Client: The target is a FAS1 domain-containing protein from Bacteroidota: MTRKIKILTAVSALMLLATVACKKSYTIGGSTFTAQVNMTTYDYLKTNHLFDTLVMMIDKAGLKDELNQAGTFFAFSNYSIRNYVNAKGDDLRIIRNNENMPYTFDSLNLPALKDSLRSYMFTDRFTRDNITRNGLWRPSRNGEYRLMQLIPTTDYTNQNVFTTEPQYIYFTKIIALPGHPVPADSTQLPSVVDEQRLGNLCQTTGIITTTGVLHVLANSHTFNFYDNNH

The starting design is a 75-residue minibinder: MDRELIEKAKKVALKYLKEKFGIEAEVVGKPVIFDDNVVFVAEPKNIDEDIYLFVTVDLDGLEDLIEVQASEKKS

Structure prediction before any mutation:
Amino acid sequence: MTRKIKILTAVSALMLLATVACKKSYTIGGSTFTAQVNMTTYDYLKTNHLFDTLVMMIDKAGLKDELNQAGTFFAFSNYSIRNYVNAKGDDLRIIRNNENMPYTFDSLNLPALKDSLRSYMFTDRFTRDNITRNGLWRPSRNGEYRLMQLIPTTDYTNQNVFTTEPQYIYFTKIIALPGHPVPADSTQLPSVVDEQRLGNLCQTTGIITTTGVLHVLANSHTFNFYDNNH
Amino acid sequence: MDRELIEKAKKVALKYLKEKFGIEAEVVGKPVIFDDNVVFVAEPKNIDEDIYLFVTVDLDGLEDLIEVQASEKKS
């Protein structure tokens, strides 16, 4: 009887220790369910029809080997390139005063987009584990800086049952405006006004390939952050 | 939004959890939609952790473009 009581007490105490450890504040929303694929980033993009246009741009720009170097790539779907073609075609029709001018993907000079594509490539490794809410202000391979932030959604605030809401990686270009330069370093980020921020969330993040980390921008992203002001 | 497409995406999400992680789950609540993506909240039935899973499915990519995040339940 006494020995059985001591054993039950020890087992119960161990179970209580395990539950207490599990209840401590956890960092959730990082790498809990990371996709790992046994192929290069380039080969992974080729397996999915949503990246057919991106793969063609990488090929014509001669960027396959650079893409497969260690680092991070922010990929975009065919929709992001369609958004770019539509916006650029609209601007050119206005500039040339020709509302019927055809402008399609085939109108693009793909080799000339090489540096624009390199603005999505980073030597740094960016995951949910090292991206913060305040963000990382880091240079891409073309030298242009991008802001990466891990931002929780508010879409579930009426479901008060989660310890942490879903968090999205936001990928943001910061433009210069009169009196508001592009930040020289991360200490200048608090001076950035909302009108300088051209940002999109990533719909899929943390895909670990044999050559790096892959994130996928939302379909609403427009390639090169192109708008009518450019 | 196409209800048939969202129901297909729900089946894809649950199949993905089972095939990739061995998790059998049930979708709870209303899905959230953004940019042709749908986010399901799934409650696991066959694991001993008190978590919710957020499964994001691209409605065009389906099983080819999915993400899973986890959050612990409030106690």
């Amino acid at each position: 009887m006494t020995r059985k009581i001591k054993i039950l007490t020890a087992v119960s105490a161990l179970m209580l220790l395990a539950t207490v450890a599990c209840k401590k504040s956890y960092t959730i929303g990082g790498s809990t369910f990371t996709a790992q694929v046994n192929m290069t980033t380039y080969d992974y993009l080729k397996t999915n029809h949503l990246f057919d246009t991106l793969v063609m741009m990488i090929d014509k720009a001669g960027l396959k080997d650079e893409l497969n170097q260690a680092g991070t790539f922010f990929a975009f779907s065919n929709y992001s390139i369609r958004n770019y073609v539509n916006a650029k075609g609209d601007d050119l029709r206005i500039i040339r005063n020709n509302e019927n001018m055809p402008y399609t993907f085939d109108s693009l000079n793909l080799p000339a987009l090489k540096d624009s594509l390199r603005s999505y490539m980073f030597t740094d490794r960016f995951t949910r584990d090292n991206i913060t809410r305040n963000g990382l202000w880091r240079p891409s391979r073309n030298g242009e800086y991008r802001l990466m932030q891990l931002i929780p959604t508010t879409d579930y605030t009426n479901q008060n049952v989660f310890t942490t809401e879903p968090q999205y990686i936001y990928f943001t270009k910061i433009i210069a405006l009169p009196g508001h330069p592009v930040p020289a370093d991360s200490t200048q980020l608090p001076s950035v006004v909302d009108e300088q921020r051209l940002g999109n969330l990533c719909q899929t993040t943390g895909i670990i390939t044999t050559t790096g980390v892959l994130h996928v921008l939302a379909n609403s992203h427009t390639f090169n952050f192109y708008d009518n002001n450019h | 939004m196409d209800r048939e497409l969202i129901e297909k995406a729900k089946k894809v999400a649950l199949k993905y959890l089972k095939e990739k992680f061995g998790i059998e789950a049930e979708v709870v609540g209303k899905p959230v939609i953004f940019d042709d993506n749908v986010v399901f909240v799934a409650e696991p039935k066959n694991i001993d952790e008190d978590i919710y899973l957020f499964v994001t499915v691209d409605l065009d990519g389906l099983e080819d473009l999915i993400e899973v995040q986890a959050s612990e339940k409030k106690s």

What does the site look like?

Consultant: The binder's strands lie across a largely hydrophobic patch that includes target Tyr156, Phe162, Pro166 and Tyr168. Target Arg128, Gln203 and Thr205 offer polar partners, and several binder side chains gather around target Phe33. Every structure and change in binding discussed here is computed, not measured.

Client: My colleague thinks the variant with threonine in place of Phe34 and methionine in place of Gln69 binds more poorly than the start. Is that true?

Consultant: Yes, predicted binding is far weaker, so the start remains the current lead. Binder Phe34 normally rests against target Tyr168, Leu201 and Gln203, while binder Gln69 meets target Arg128 and Pro166 and hydrogen-bonds to the Gln167 backbone. The variant cannot be placed reliably, and either change could be responsible.

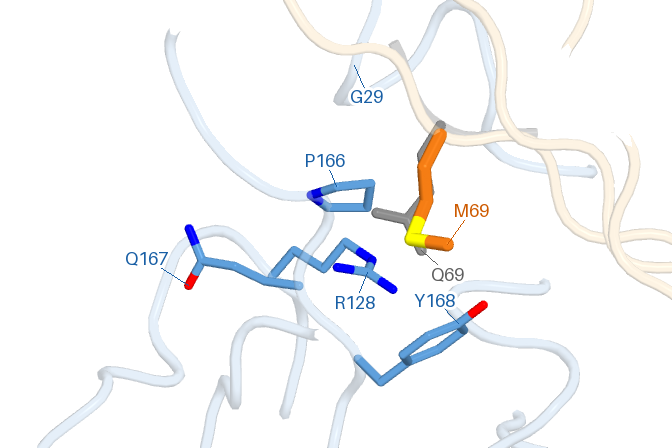
Methionine in place of binder Gln69, with the old side chain gray, the new one orange, and target residues including Arg128, Pro166 and Gln167 blue. In every panel, a dashed line is a polar contact in that particular model; the text counts only contacts that most of the models share.

Client: Does tyrosine in place of Phe34, with glutamate in place of Ser75, tend to improve or spoil binding?

Consultant: It tends to spoil predicted binding. Binder Tyr34 hydrogen-bonds to target Asp155 but gives up the phenylalanine's packing, and binder Asn37 loses target Gln203. Position 75 makes no lasting contact either way, so I suspect the added hydroxyl draws the ring from its seat.

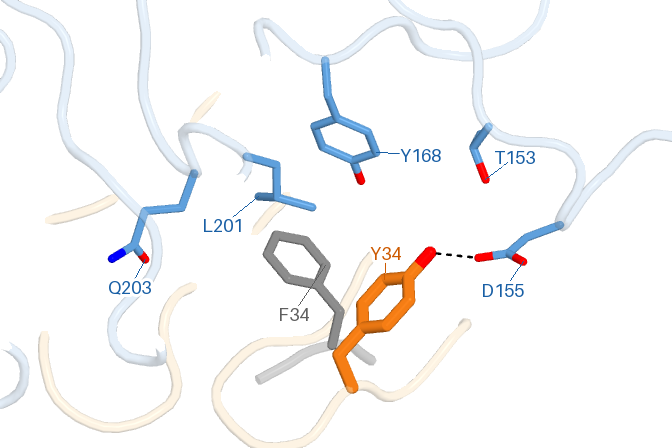
Tyrosine in place of binder Phe34, with target Asp155, Tyr168, Leu201 and Gln203.

Client: Is proline in place of Phe34, with lysine in place of Leu53, an upgrade?

Consultant: No, a predicted downgrade. Binder Pro34 keeps only target Tyr168, and binder Lys53 loses the leucine's contact with target Phe33. Both changes remove hydrophobic packing, and proline generally suits strands poorly, so each may contribute.

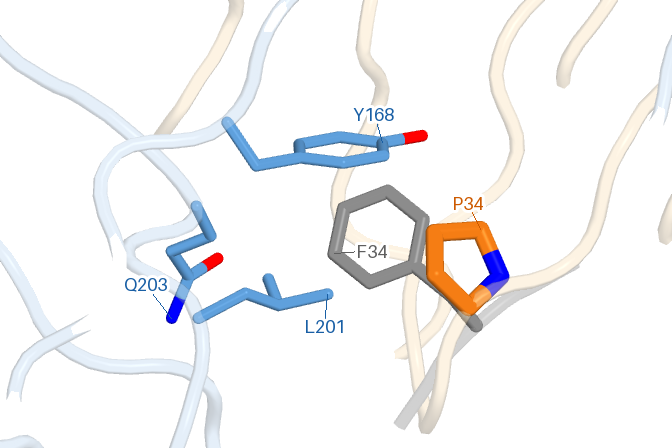
Proline in place of binder Phe34, with target Tyr168, Leu201 and Gln203.

Client: What is the expected outcome of leucine in place of Asp35 and glutamate in place of Phe54?

Consultant: Greatly diminished binding is expected, with no dependable bound arrangement. Leucine cannot reproduce the side-chain hydrogen bond from binder Asp35 to target Ser220. Binder Phe54 lies against target Tyr156, Phe162 and Pro166, where burying a charge is plausibly costly.

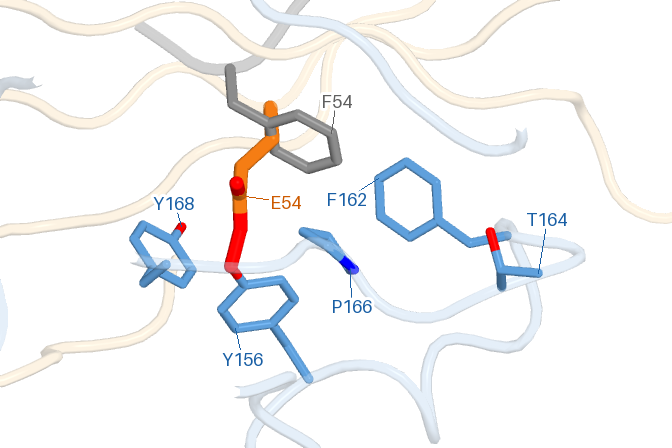
Glutamate in place of binder Phe54, with target Tyr156, Phe162 and Pro166.

Client: Does leucine in place of Gly29, with asparagine in place of Asp58, weaken binding, as my colleague thinks?

Consultant: No, it is predicted to bind more strongly, and becomes the current lead. Where glycine has no stable contact, binder Leu29 reaches target Gln159 and Phe162. Binder Asn58 keeps the hydrogen bond to target Gln203 but loses target Asn219, which binder Asp36 picks up. The backbone of binder Asp64 also bonds to target Tyr44. Covering more hydrophobic surface may help, though the two changes cannot be separated.

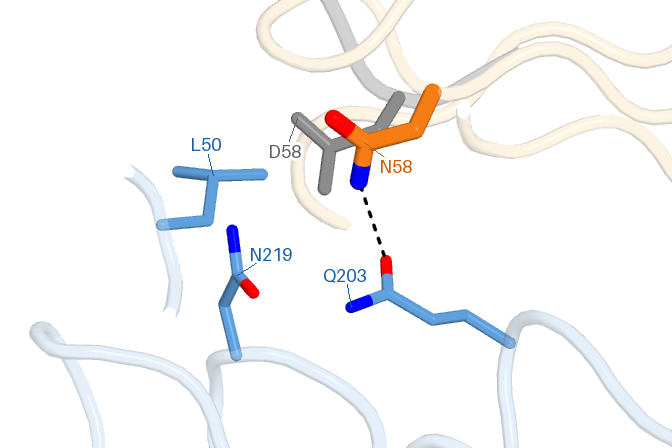
Asparagine in place of binder Asp58, with target Leu50, Gln203 and Asn219.

Client: Would isoleucine in place of Leu65 and asparagine in place of Gln69 improve or spoil binding?

Consultant: They spoil it badly in the prediction, leaving no credible docked structure. In the current lead, binder Leu65 sits against target Phe51 and Thr204, and binder Gln69 reaches the backbone of target Gln167. The changes look conservative, but earlier branching or a shorter amide may disrupt a close fit.

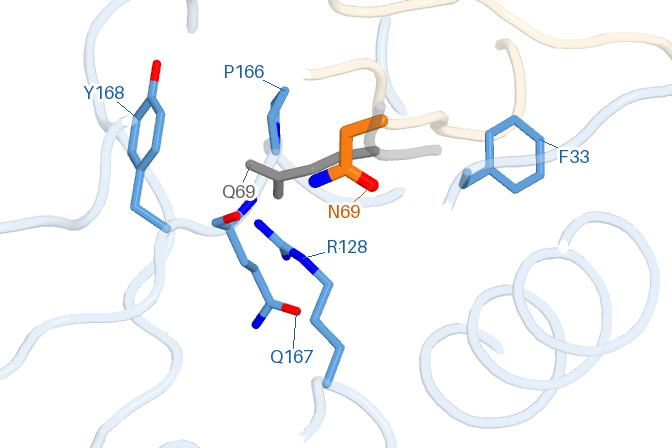
Asparagine in place of binder Gln69, with target Arg128, Pro166 and Gln167.

Client: Is leucine in place of Val39, with phenylalanine in place of Tyr52, an upgrade?

Consultant: Yes, a predicted upgrade, and both are carried forward. Binder Val39 only grazes target Tyr156 and Tyr168, whereas the longer leucine settles against target Tyr156 and Pro166, perhaps filling a gap. Binder Phe52 still contacts target Val161 and Phe162 without the hydroxyl. New hydrogen bonds join the binder's Lys30 backbone to target Tyr156, and binder Thr56 to target Tyr168, although some packing is lost elsewhere.

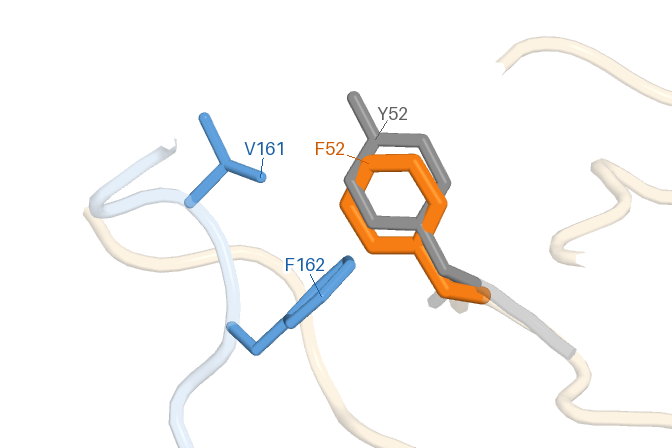
Phenylalanine in place of binder Tyr52, with target Val161 and Phe162.

Client: What should I expect from glutamate in place of Phe21 and arginine in place of Asn58?

Consultant: Expect roughly unchanged binding, so the current lead stays. Binder Glu21 still leans on target Phe33, while binder Arg58 loses the hydrogen bond to target Gln203. Binder Asp60 loses its bond to target Tyr79, but new bonds from binder Asp64 to target Asn48 and from the binder's Leu65 backbone to target Thr204 may compensate.

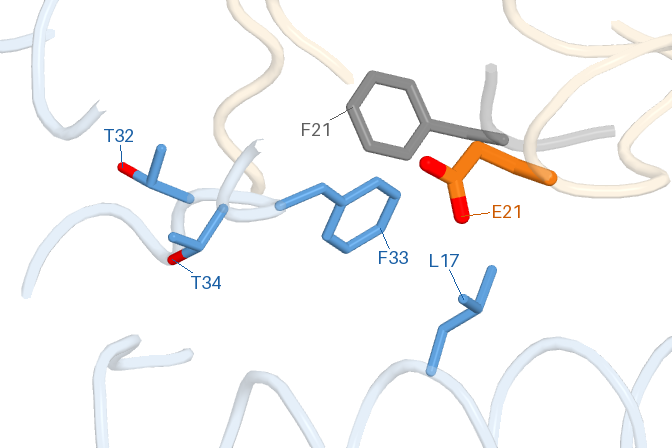
Glutamate in place of binder Phe21, with target Thr32, Phe33 and Thr34.

Client: My colleague expects poorer binding with alanine in place of Phe54 and valine in place of Ala70. Do you agree?

Consultant: No, modelled binding is stronger, and this becomes the current lead. Binder Ala54 keeps target Pro166 but releases Phe162, which binder Ser71 now contacts. Binder Val70 meets target Phe33 as alanine does, with a larger side chain well suited to a strand. Neither change earns sole credit, but the ring at 54 appears dispensable, suggesting that any harm from glutamate there comes from its charge.

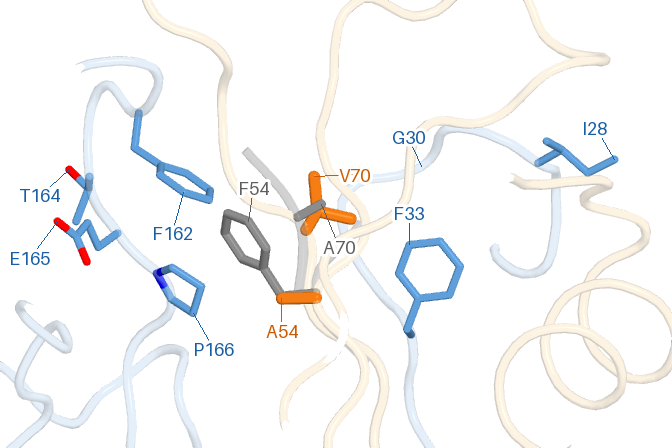
Valine in place of binder Ala70 and alanine in place of binder Phe54, with target Phe33, Phe162 and Pro166.

Client: Does arginine in place of Glu49, with glutamate in place of Phe52, tend to help or hurt?

Consultant: It tends to hurt predicted binding. Binder position 49 goes from no regular contact to brushing target Met15. Binder Glu52 still lies against target Val161 and Phe162, but a carboxylate probably suits those nonpolar partners less well than a ring does.

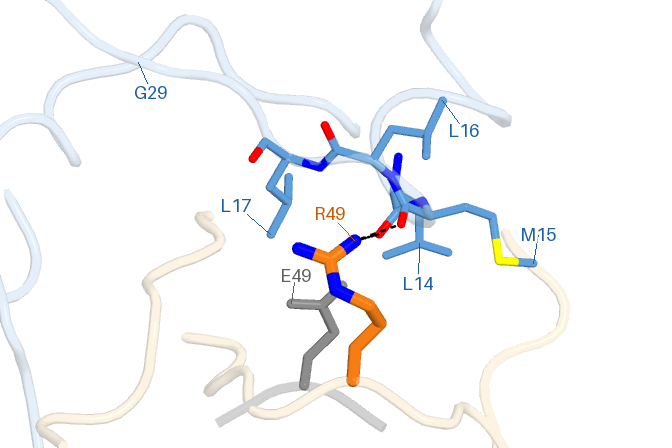
Arginine in place of binder Glu49, with target Leu14, Met15 and Leu16.

Client: Is serine in place of Glu67, with asparagine in place of Lys73, an upgrade?

Consultant: No, it is computed to be a downgrade. Binder Glu67 forms a salt bridge with target Arg128 and hydrogen bonds with Thr205, whereas the short, neutral serine retains only the packing against target Thr204. Binder position 73 also loses its backbone bond to target Thr163, so both losses may count.

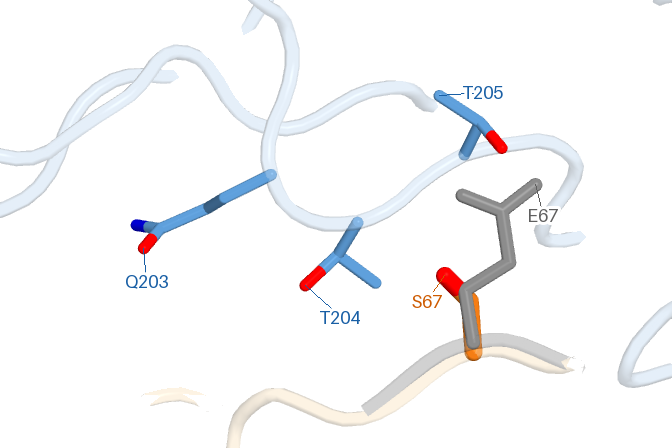
Serine in place of binder Glu67, with the old binder overlaid on the new pose, beside target Gln203, Thr204 and Thr205.

Client: What is the likely outcome of tyrosine in place of Asp36 and glutamate in place of Lys74?

Consultant: Diminished binding is predicted, and the binder shifts. Binder Tyr36 loses the aspartate's hydrogen bond to target Asn219. Binder Glu74 keeps the backbone pairing with target Val161 but loses the lysine's hold on target Asn160. Either loop may need its original polar group.

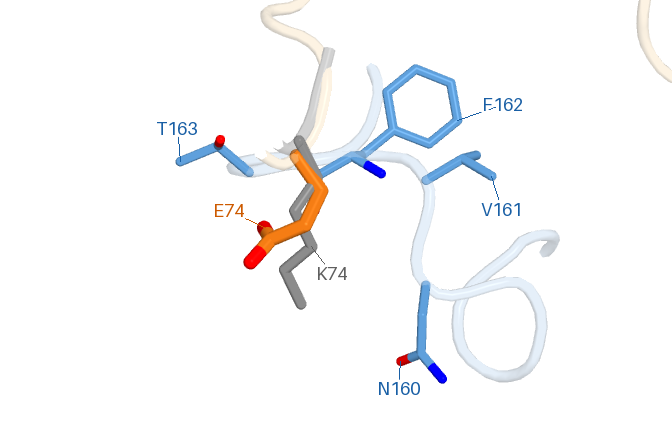
Glutamate in place of binder Lys74, with target Asn160, Val161 and Phe162.

Client: Is it true, as my colleague thinks, that proline in place of Asp60 and serine in place of Leu65 weaken binding?

Consultant: Yes, predicted binding is much poorer. Binder Pro60 still touches target Tyr79 but loses the hydrogen bond to it and the contact with target Leu50. Binder Ser65 trades packing against target Leu50, Phe51 and Val216 for hydrogen bonds to target Ser31, Gln203 and Asn219. The binder moves, and its Phe21 and Ile23 leave target Phe33. The new polar bonds apparently cannot repay those losses.

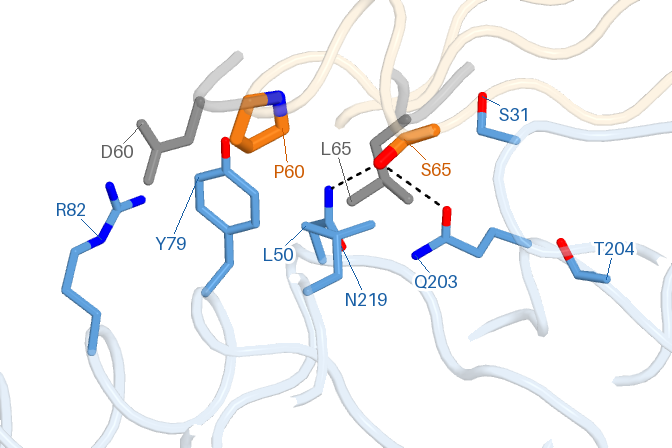
Serine in place of binder Leu65 and proline in place of binder Asp60, with target Leu50, Tyr79, Gln203 and Asn219.

Client: Would leucine in place of Ile66 and arginine in place of Lys73 improve or spoil binding?

Consultant: They are expected to spoil it. Binder position 66 only skims target Thr204 either way, while binder Arg73 loses the backbone bond to target Thr163. Elsewhere, binder Leu62 gains target Phe51 and binder Ile23 loses target Phe33. The contacts do not clearly explain why such mild changes matter.

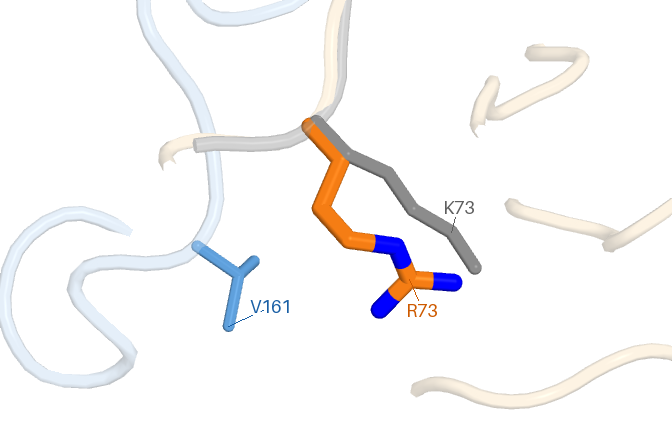
Arginine in place of binder Lys73, with the old binder overlaid on the new pose, beside target Val161.

Client: Is arginine in place of Lys30, with alanine in place of Glu67, an upgrade?

Consultant: No, a modelled downgrade. Binder Arg30 keeps its backbone bond to target Tyr156 and adds a hydrogen bond to the backbone of target Asp155. Binder Ala67, however, loses target Arg128 and Thr205 just as serine does, which probably outweighs that gain.

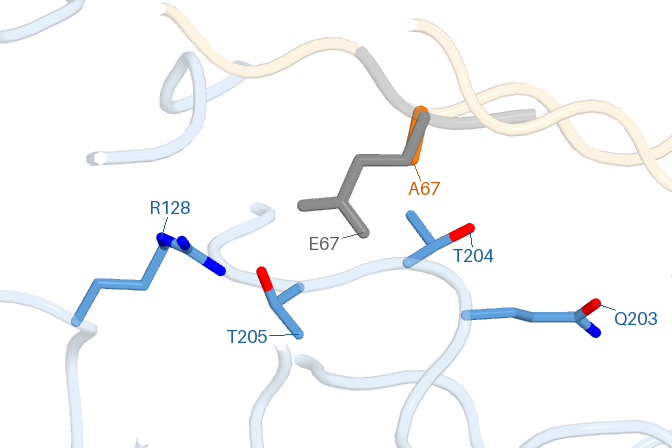
Alanine in place of binder Glu67, with target Arg128, Thr204 and Thr205.

Client: Which design is best overall?

Consultant: The current lead, which is predicted to bind far better than the start, with a confidently modelled interface. Its new residues are Leu29, Leu39, Phe52, Ala54, Asn58 and Val70, giving this sequence: MDRELIEKAKKVALKYLKEKFGIEAEVVLKPVIFDDNVLFVAEPKNIDEDIFLAVTVNLDGLEDLIEVQVSEKKS

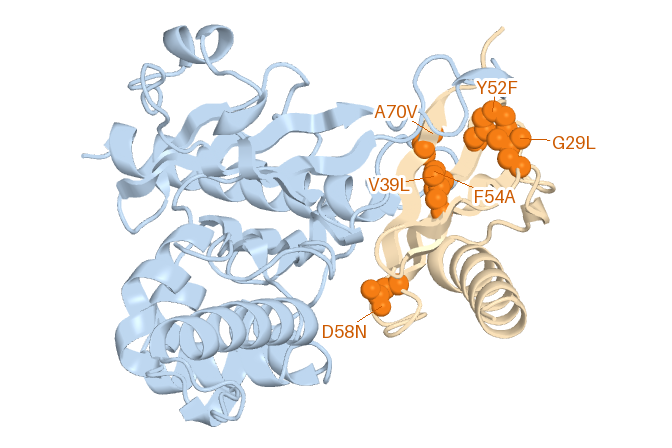
The whole final complex, with the target pale blue, the binder pale orange, and side chains that differ from the start as orange spheres.

Client: What does this target want from a binder?

Consultant: The predictions favor nonpolar cover for target Tyr156, Val161, Phe162 and Pro166, supplied by binder Leu29, Leu39 and Phe52, with alanine sufficient at 54. They also favor binder Phe34 against target Tyr168 and Leu201, binder Leu65 against target Leu50, Phe51 and Val216, and binder Leu53 and Val70 around target Phe33.

Among polar contacts, they favor keeping binder Glu67 for target Arg128 and Thr205, binder Gln69 for the backbone of target Gln167, and the hydrogen bonds of binder Asp36, Asp60, Lys73 and Lys74.

On the binder, they argue against negative charge at 52 or 54, shorter side chains at 67, and the replacements tried at 34, 65 and 69, even conservative ones. Because every variant carries two changes, each single-position preference remains an inference.